Student: The target is 3-dehydroquinate dehydratase from Gammaproteobacteria.

Target sequence: MSLLILQGPGIPPEGLPPVLPSRCAGHGIGRVSCGDVEAMAAALRAVPASDAALVLIEPGELQVPRSAIPSLRRTFDALPVPYIELHADGGAELEAWLHPQHGPMAVVVTPHDRARGYAMSLGIAARRLASIEDAEGADRSCPS

Starting nanobody: EVQLVESGGGLVQAGGSLRLSCVASGIGANVNNMAWYRQPPGNERDWVATILFKFSNSADSVKGRFTVSRDNAKNTLYLQMNSLEPEDTATYYCWDLQNGIWGQGTLVTVSS

The predicted pose of the binder on its target:
Amino acid sequence: MSLLILQGPGIPPEGLPPVLPSRCAGHGIGRVSCGDVEAMAAALRAVPASDAALVLIEPGELQVPRSAIPSLRRTFDALPVPYIELHADGGAELEAWLHPQHGPMAVVVTPHDRARGYAMSLGIAARRLASIEDAEGADRSCPS
Amino acid sequence: EVQLVESGGGLVQAGGSLRLSCVASGIGANVNNMAWYRQPPGNERDWVATILFKFSNSADSVKGRFTVSRDNAKNTLYLQMNSLEPEDTATYYCWDLQNGIWGQGTLVTVSS
Repeated sequence: MSLLILQGPGIPPEGLPPVLPSRCAGHGIGRVSCGDVEAMAAALRAVPASDAALVLIEPGELQVPRSAIPSLRRTFDALPVPYIELHADGGAELEAWLHPQHGPMAVVVTPHDRARGYAMSLGIAARRLASIEDAEGADRSCPS
Repeated sequence: EVQLVESGGGLVQAGGSLRLSCVASGIGANVNNMAWYRQPPGNERDWVATILFKFSNSADSVKGRFTVSRDNAKNTLYLQMNSLEPEDTATYYCWDLQNGIWGQGTLVTVSS
């Protein structure tokens, strides 16, 4: 598994792509619904340093109390892989008020078109993950 | 309706080892996306370790000493704690990230 999708609260079930692939550029996809900041932080902390890993974040209606901002910023700054931030329904970008040193590799904003947002985000992720495999020149379908 | 029950805590000498268990039960219970937290006496809960799918990681303060793992057939999450120090004294909780559910906790006391 090399692509982790984190979804915050308030994302309507019908807003997901009809088929979220089980793999992206030969890498497995995992999806976690995060009900609050601590769940999202705990998930981000699990991500190991890996050239073949990438995170896609759709914050949804995630509420970040002011008291949690420094801790959440540290969590993003410690994330050892690139991430993409996706917004389908407006809302403030996490980057804009967290101001992390490790900013997103892309911010995808597709108001009222979550399916297109996921298609664009998965396309970006696939190119990044395929580029890593090409640079290493070996079978990396299942790194440990 | 998912419930989490921790066990395996107790009193141990510094340098010792313990293995904590967290059993998930109820309709739809699983241990795919889980974390361990601990609450030292008089302090807030601190993150210890997370396991997500194939990924796992632990806090720097316990890295190399604690290992999180799971047995999906038994719906059980584990925390193997080695080289225990008095600073590891805390109530340890498992947490289901997906459902937002905490266990009741198991007390670990490390004496010098």

Tutor: All structures and outcomes here are predictions, with no measurements behind them.

Student: Numbering each chain sequentially, binder Leu97 rests against the target's helix residues Ala42 and Ala43. Would L97Y, in CDR3, strengthen the grip?

Tutor: No, the predicted grip is far weaker, so leucine stays. No reliable binding pose emerges. Tyrosine is probably too bulky to sit so close to the helix.

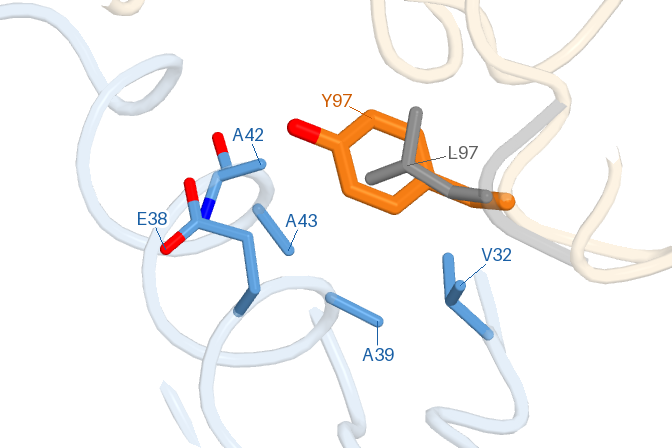
L97Y overlaid on the earlier pose near target Ala42 and Ala43, with the old side chain gray, the new one orange and target residues blue. Throughout, dashed lines are the polar contacts of just the one model drawn; the text counts only contacts that most of the models share.

Student: Binder Lys54, in CDR2, has no lasting target contact. How would the design fare with K54E?

Tutor: Likely far better, and it becomes the best design so far. Glu54 lies against target Met1, where a negative charge may suit the chain's positive amino terminus.

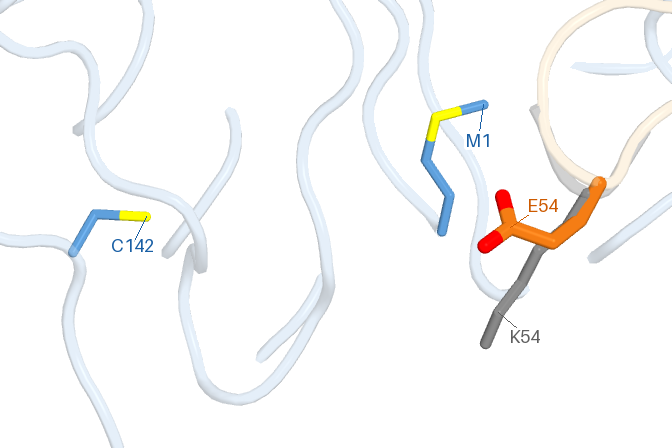
K54E with target Met1 and Cys142.

Student: Binder Asn57, in CDR2, hydrogen-bonds to the target's Arg45 backbone and touches Ala46. Is binding better after N57V?

Tutor: It's predicted to be far worse, so asparagine stays. The binder has no convincing placement, perhaps because valine's side chain cannot supply that hydrogen bond.

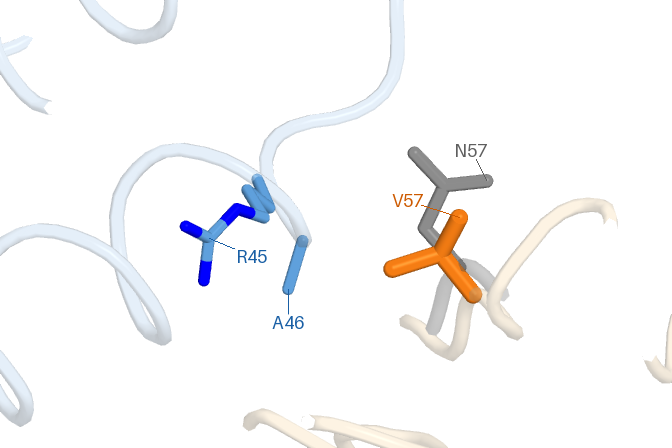
N57V with target Arg45 and Ala46.

Student: Binder Phe53, in CDR2, covers target Met1, Leu4, Gly30, Arg31 and Val32, while CDR3's Asn99 has no steady partner. How does F53Y+N99R look?

Tutor: Promising: predicted binding improves, and both mutations carry forward. Tyr53 drops Val32 but hydrogen-bonds to the Arg31 backbone, and Arg99 makes no stable contact. Binder Gln98 now touches target Val32 and bonds to the Ser33 backbone. The new bonds may help, though neither mutation can be credited alone.

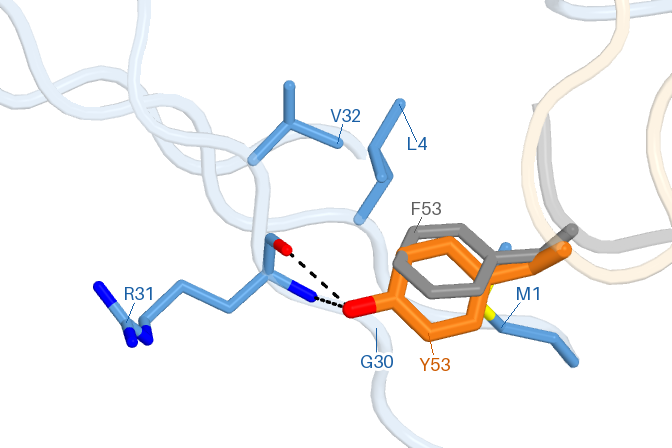
F53Y with target Met1, Leu4, Gly30, Arg31 and Val32.

Student: Binder Ser56, in CDR2, only grazes target Ala46. Does S56P make a weaker binder?

Tutor: Yes, far weaker in the prediction, so it is discarded. No dependable pose appears. Proline restricts the backbone and may distort a loop whose neighbouring residues contact the target.

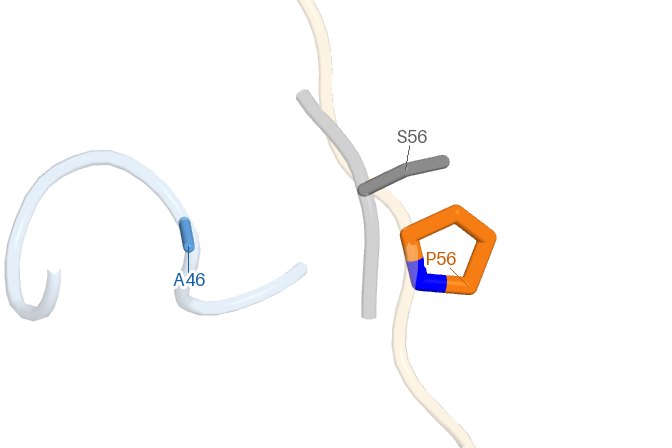
S56P with target Ala46.

Student: Binder Gln98 touches target Val32 and bonds to the Ser33 backbone. Does Q98E damage binding?

Tutor: It doesn't; computed binding improves, giving a new best design so far. Glu98 keeps both interactions and also leans against Ser33, a small difference that doesn't clearly explain the gain.

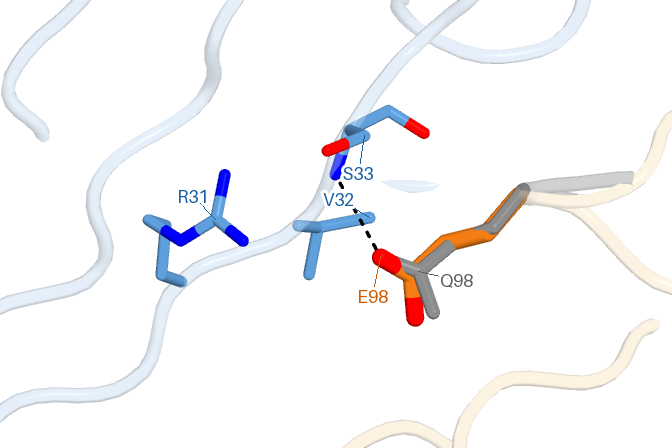
Q98E with target Arg31, Val32 and Ser33.

Student: Binder Tyr53 bonds to the target's Arg31 backbone, and binder Leu97 meets Ala42 and Ala43. Would Y53F+L97I strengthen the grip?

Tutor: No, predicted binding stays roughly where it was, and neither is kept. Phe53 covers the same patch without the hydrogen bond, Ile97 meets target Ala39 and Ala42, and binder Leu52 gains target Val32. Similar-sized side chains seem tolerated, at least in this combination.

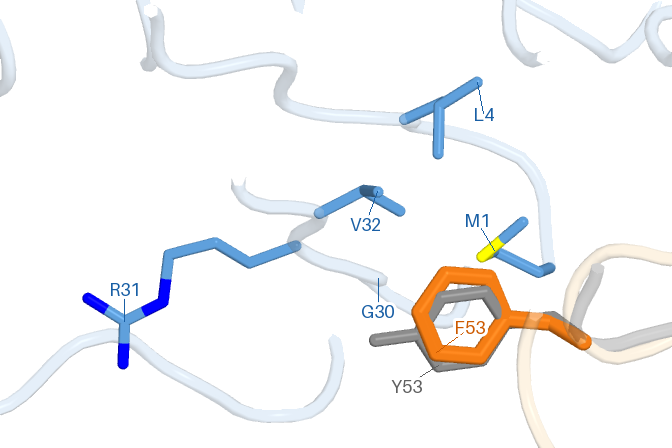
Y53F with target Met1, Leu4, Gly30, Arg31 and Val32.

Student: In the best design so far, Glu54 touches target Met1 and bonds to its backbone. How would E54V fare?

Tutor: Likely worse, so glutamate stays. Val54 has no persistent contact, and binder Tyr53 loses target Leu4 and Val32, although binder Leu52 picks up Val32. This suggests that a polar anchor at Met1 matters.

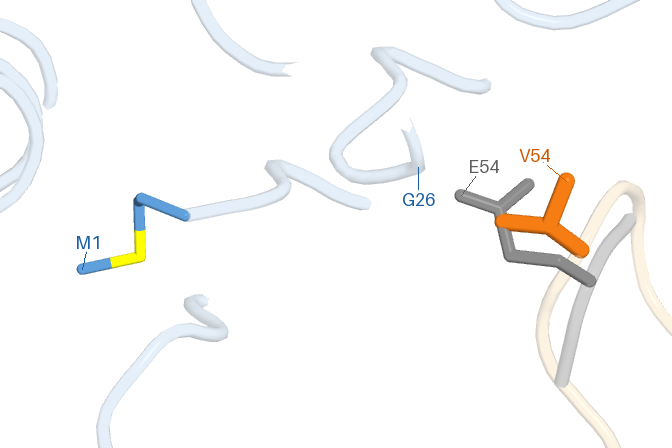
E54V with target Met1 and Gly26.

Student: Binder Phe55, in CDR2, lies against target Met1, Val47 and Pro48. Is binding better after F55L?

Tutor: Not better; it is predicted to be about unchanged, and Phe55 stays. Leu55 keeps only Met1, with the same shifts at binder Leu52 and Tyr53 as in the previous round. The ring's reach to Val47 and Pro48 appears dispensable.

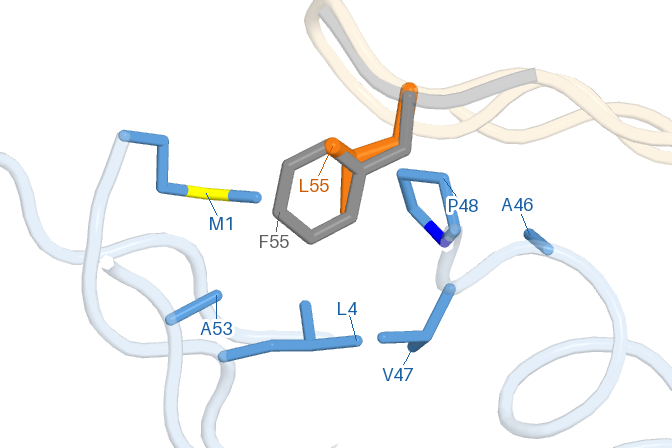
F55L with target Met1, Val47 and Pro48.

Student: Binder Thr50, in CDR2, touches target Ala42 and Ala46 and hydrogen-bonds to the Ala42 backbone. How does T50I look?

Tutor: Poor; modelled binding deteriorates, so threonine remains. Ile50 touches both alanines but lacks the hydroxyl, making the lost hydrogen bond the likely cost.

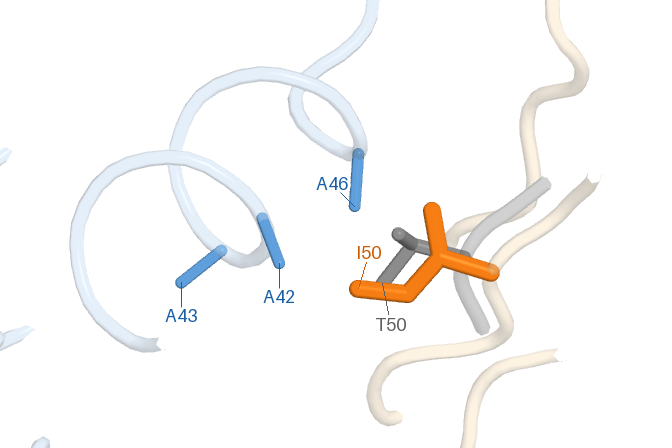
T50I with target Ala42, Ala43 and Ala46.

Student: Binder Glu98 contacts target Val32 and Ser33, bonding to the latter's backbone. Does E98S weaken the binder?

Tutor: No, expected binding is about the same, and Glu98 is retained. Ser98 merely brushes those residues, so the contacts don't explain why serine matches glutamate while glutamine trails it.

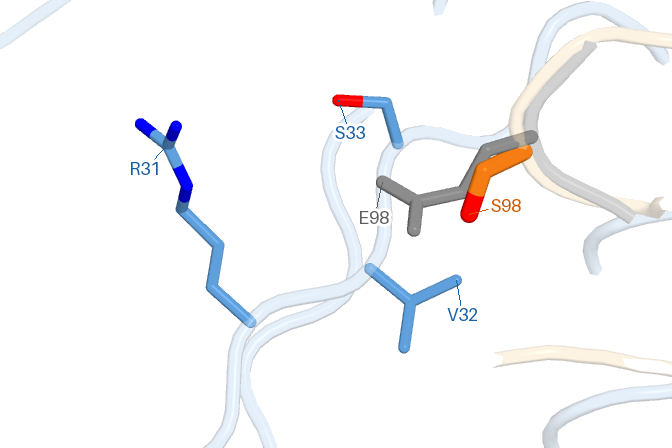
E98S with target Arg31, Val32 and Ser33.

Student: Binder Tyr53 spans target Met1 and the strand residues Leu4, Gly30, Arg31 and Val32. Does Y53G damage binding?

Tutor: It does; predicted binding suffers, and tyrosine stays. Gly53 holds none of that patch, and binder Leu52 reaching Val32 apparently cannot replace a ring's broad surface.

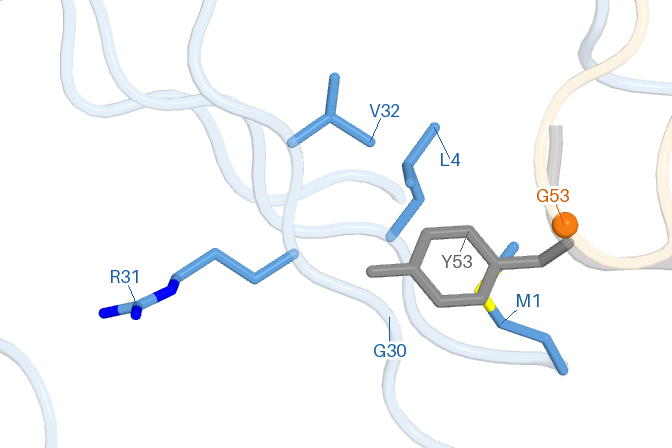
Y53G with target Met1, Leu4, Gly30, Arg31 and Val32.

Student: Binder Leu52, in CDR2, nestles among target Leu4, Ala43 and Ala46, while binder Asn57 bonds to the Arg45 backbone. Would L52M+N57Y strengthen the grip?

Tutor: No, the computed grip weakens greatly, and both are dropped. There is no trustworthy pose. Losing asparagine's bond would fit the N57V round, but methionine's share is unknown.

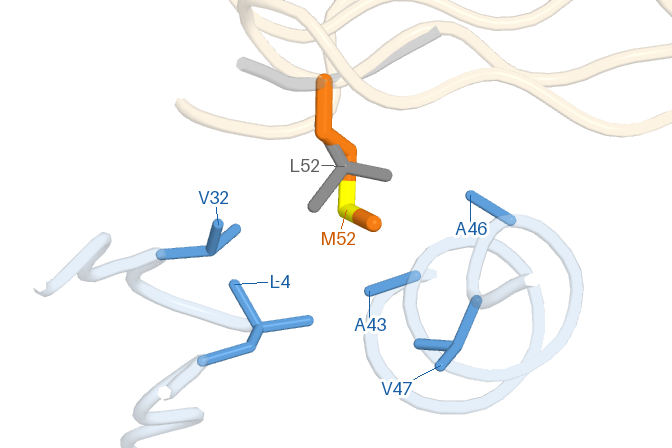
L52M overlaid on the earlier pose near target Leu4, Ala43 and Ala46.

Student: Binder Trp95, in CDR3, presses on target Glu38 and Ala39. How would W95I fare against the best design so far?

Tutor: Likely far worse, so tryptophan stays. Ile95 makes no sustained contact. Binder Tyr37 switches its hydrogen bond from Glu38's side chain to its backbone, binder Trp102 meets Glu38, and CDR2 loses contacts with target Val32 and Val47. The large ring probably helps seat the whole interface.

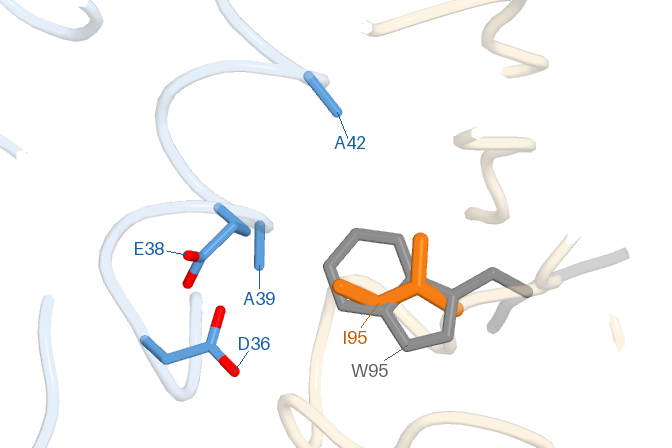
W95I with target Asp36, Glu38, Ala39 and Ala42.

Student: Binder Tyr53 covers the target's strand patch, and binder Ser56 skims Ala46. Is binding better after Y53R+S56L?

Tutor: No, it's predicted to be worse, and neither carries forward. Arg53 finds no steady partner, and Leu56 still only skims Ala46. Binder Glu54 loses its bond to target Met1, though binder Phe55 gains target Leu4 and Ala46. Losing the ring is a plausible cause, but this round doesn't separate the mutations.

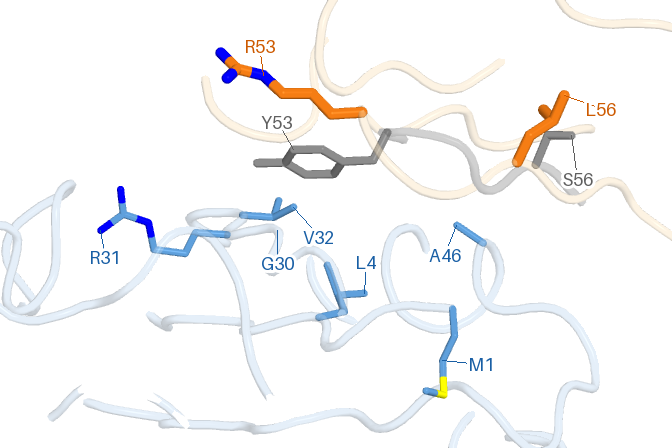
Y53R+S56L with target Met1, Leu4, Arg31, Val32 and Ala46.

Student: Binder Leu97 sits on target Ala42 and Ala43. How does L97W look?

Tutor: Poor; predicted binding deteriorates sharply, and leucine remains. As with tyrosine, no credible pose emerges, again suggesting too little room for a large ring.

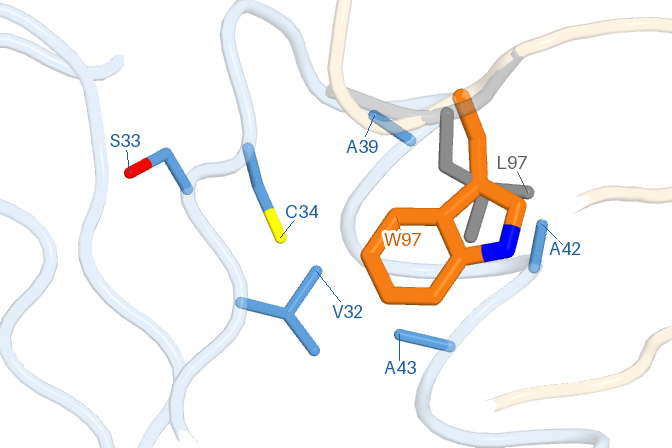
L97W overlaid on the earlier pose near target Ala39, Ala42 and Ala43.

Student: Binder Asn33, in CDR1, hardly reaches target Arg31 and Val32, while binder Leu97 meets those same alanines. Does N33L+L97I make a weaker binder?

Tutor: Yes, far weaker by prediction, so both are discarded. Leu33 contacts target Val32, Ile97 touches only target Ala39, and binder Phe55 loses target Val47. Since L97I is tolerated alongside Y53F, suspicion falls on N33L or on the pairing.

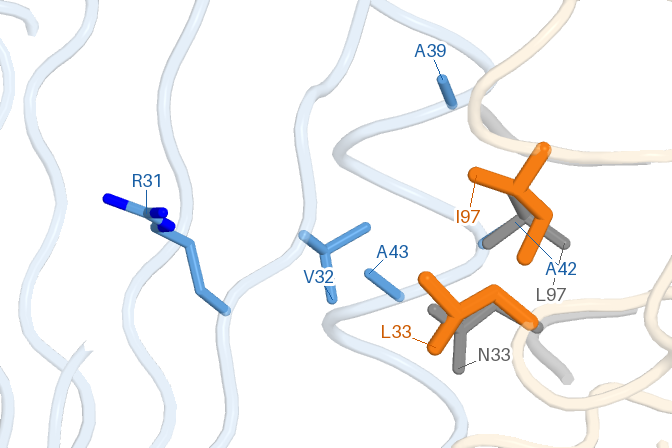
N33L+L97I with target Arg31, Val32, Ala39, Ala42 and Ala43.

Student: Which design is best overall?

Tutor: The one carrying F53Y+K54E+Q98E+N99R. It is predicted to bind far better than the start, with a confidently modelled interface.

Final sequence: EVQLVESGGGLVQAGGSLRLSCVASGIGANVNNMAWYRQPPGNERDWVATILYEFSNSADSVKGRFTVSRDNAKNTLYLQMNSLEPEDTATYYCWDLERGIWGQGTLVTVSS

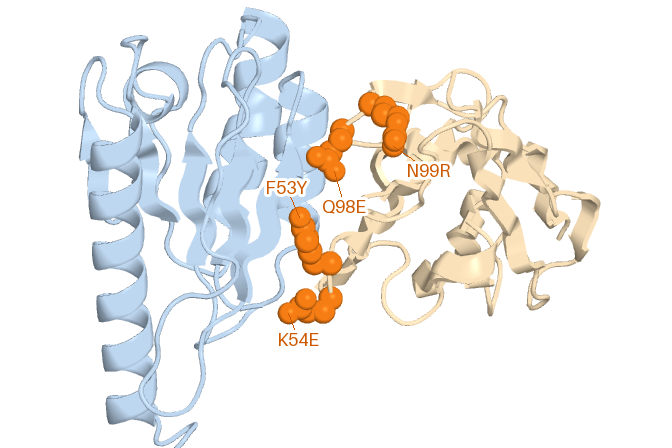
The final complex, with the target pale blue, the binder pale orange and the side chains that differ from the start as orange spheres.

Student: What does this target want from a binder?

Tutor: The predictions favor a CDR2 that pairs polar side chains with target backbone: Thr50 with Ala42, Glu54 with Met1, and Asn57 with Arg45. They also favor an aromatic ring at binder position 53 over the strands, and, against the helix, a large Trp95 and a medium aliphatic residue such as Leu97. Binder Leu52 adds hydrophobic contact, and framework Tyr37 and Trp47 meet target Glu38 and Arg45, though no round isolates these residues.

There is latitude for leucine at binder position 55 or serine at 98. The predictions argue against large rings at 97, proline at 56, stripping the ring from 53 or 95, the N33L+L97I pair, and trading the polar anchors at 50, 54 and 57 for hydrophobic side chains.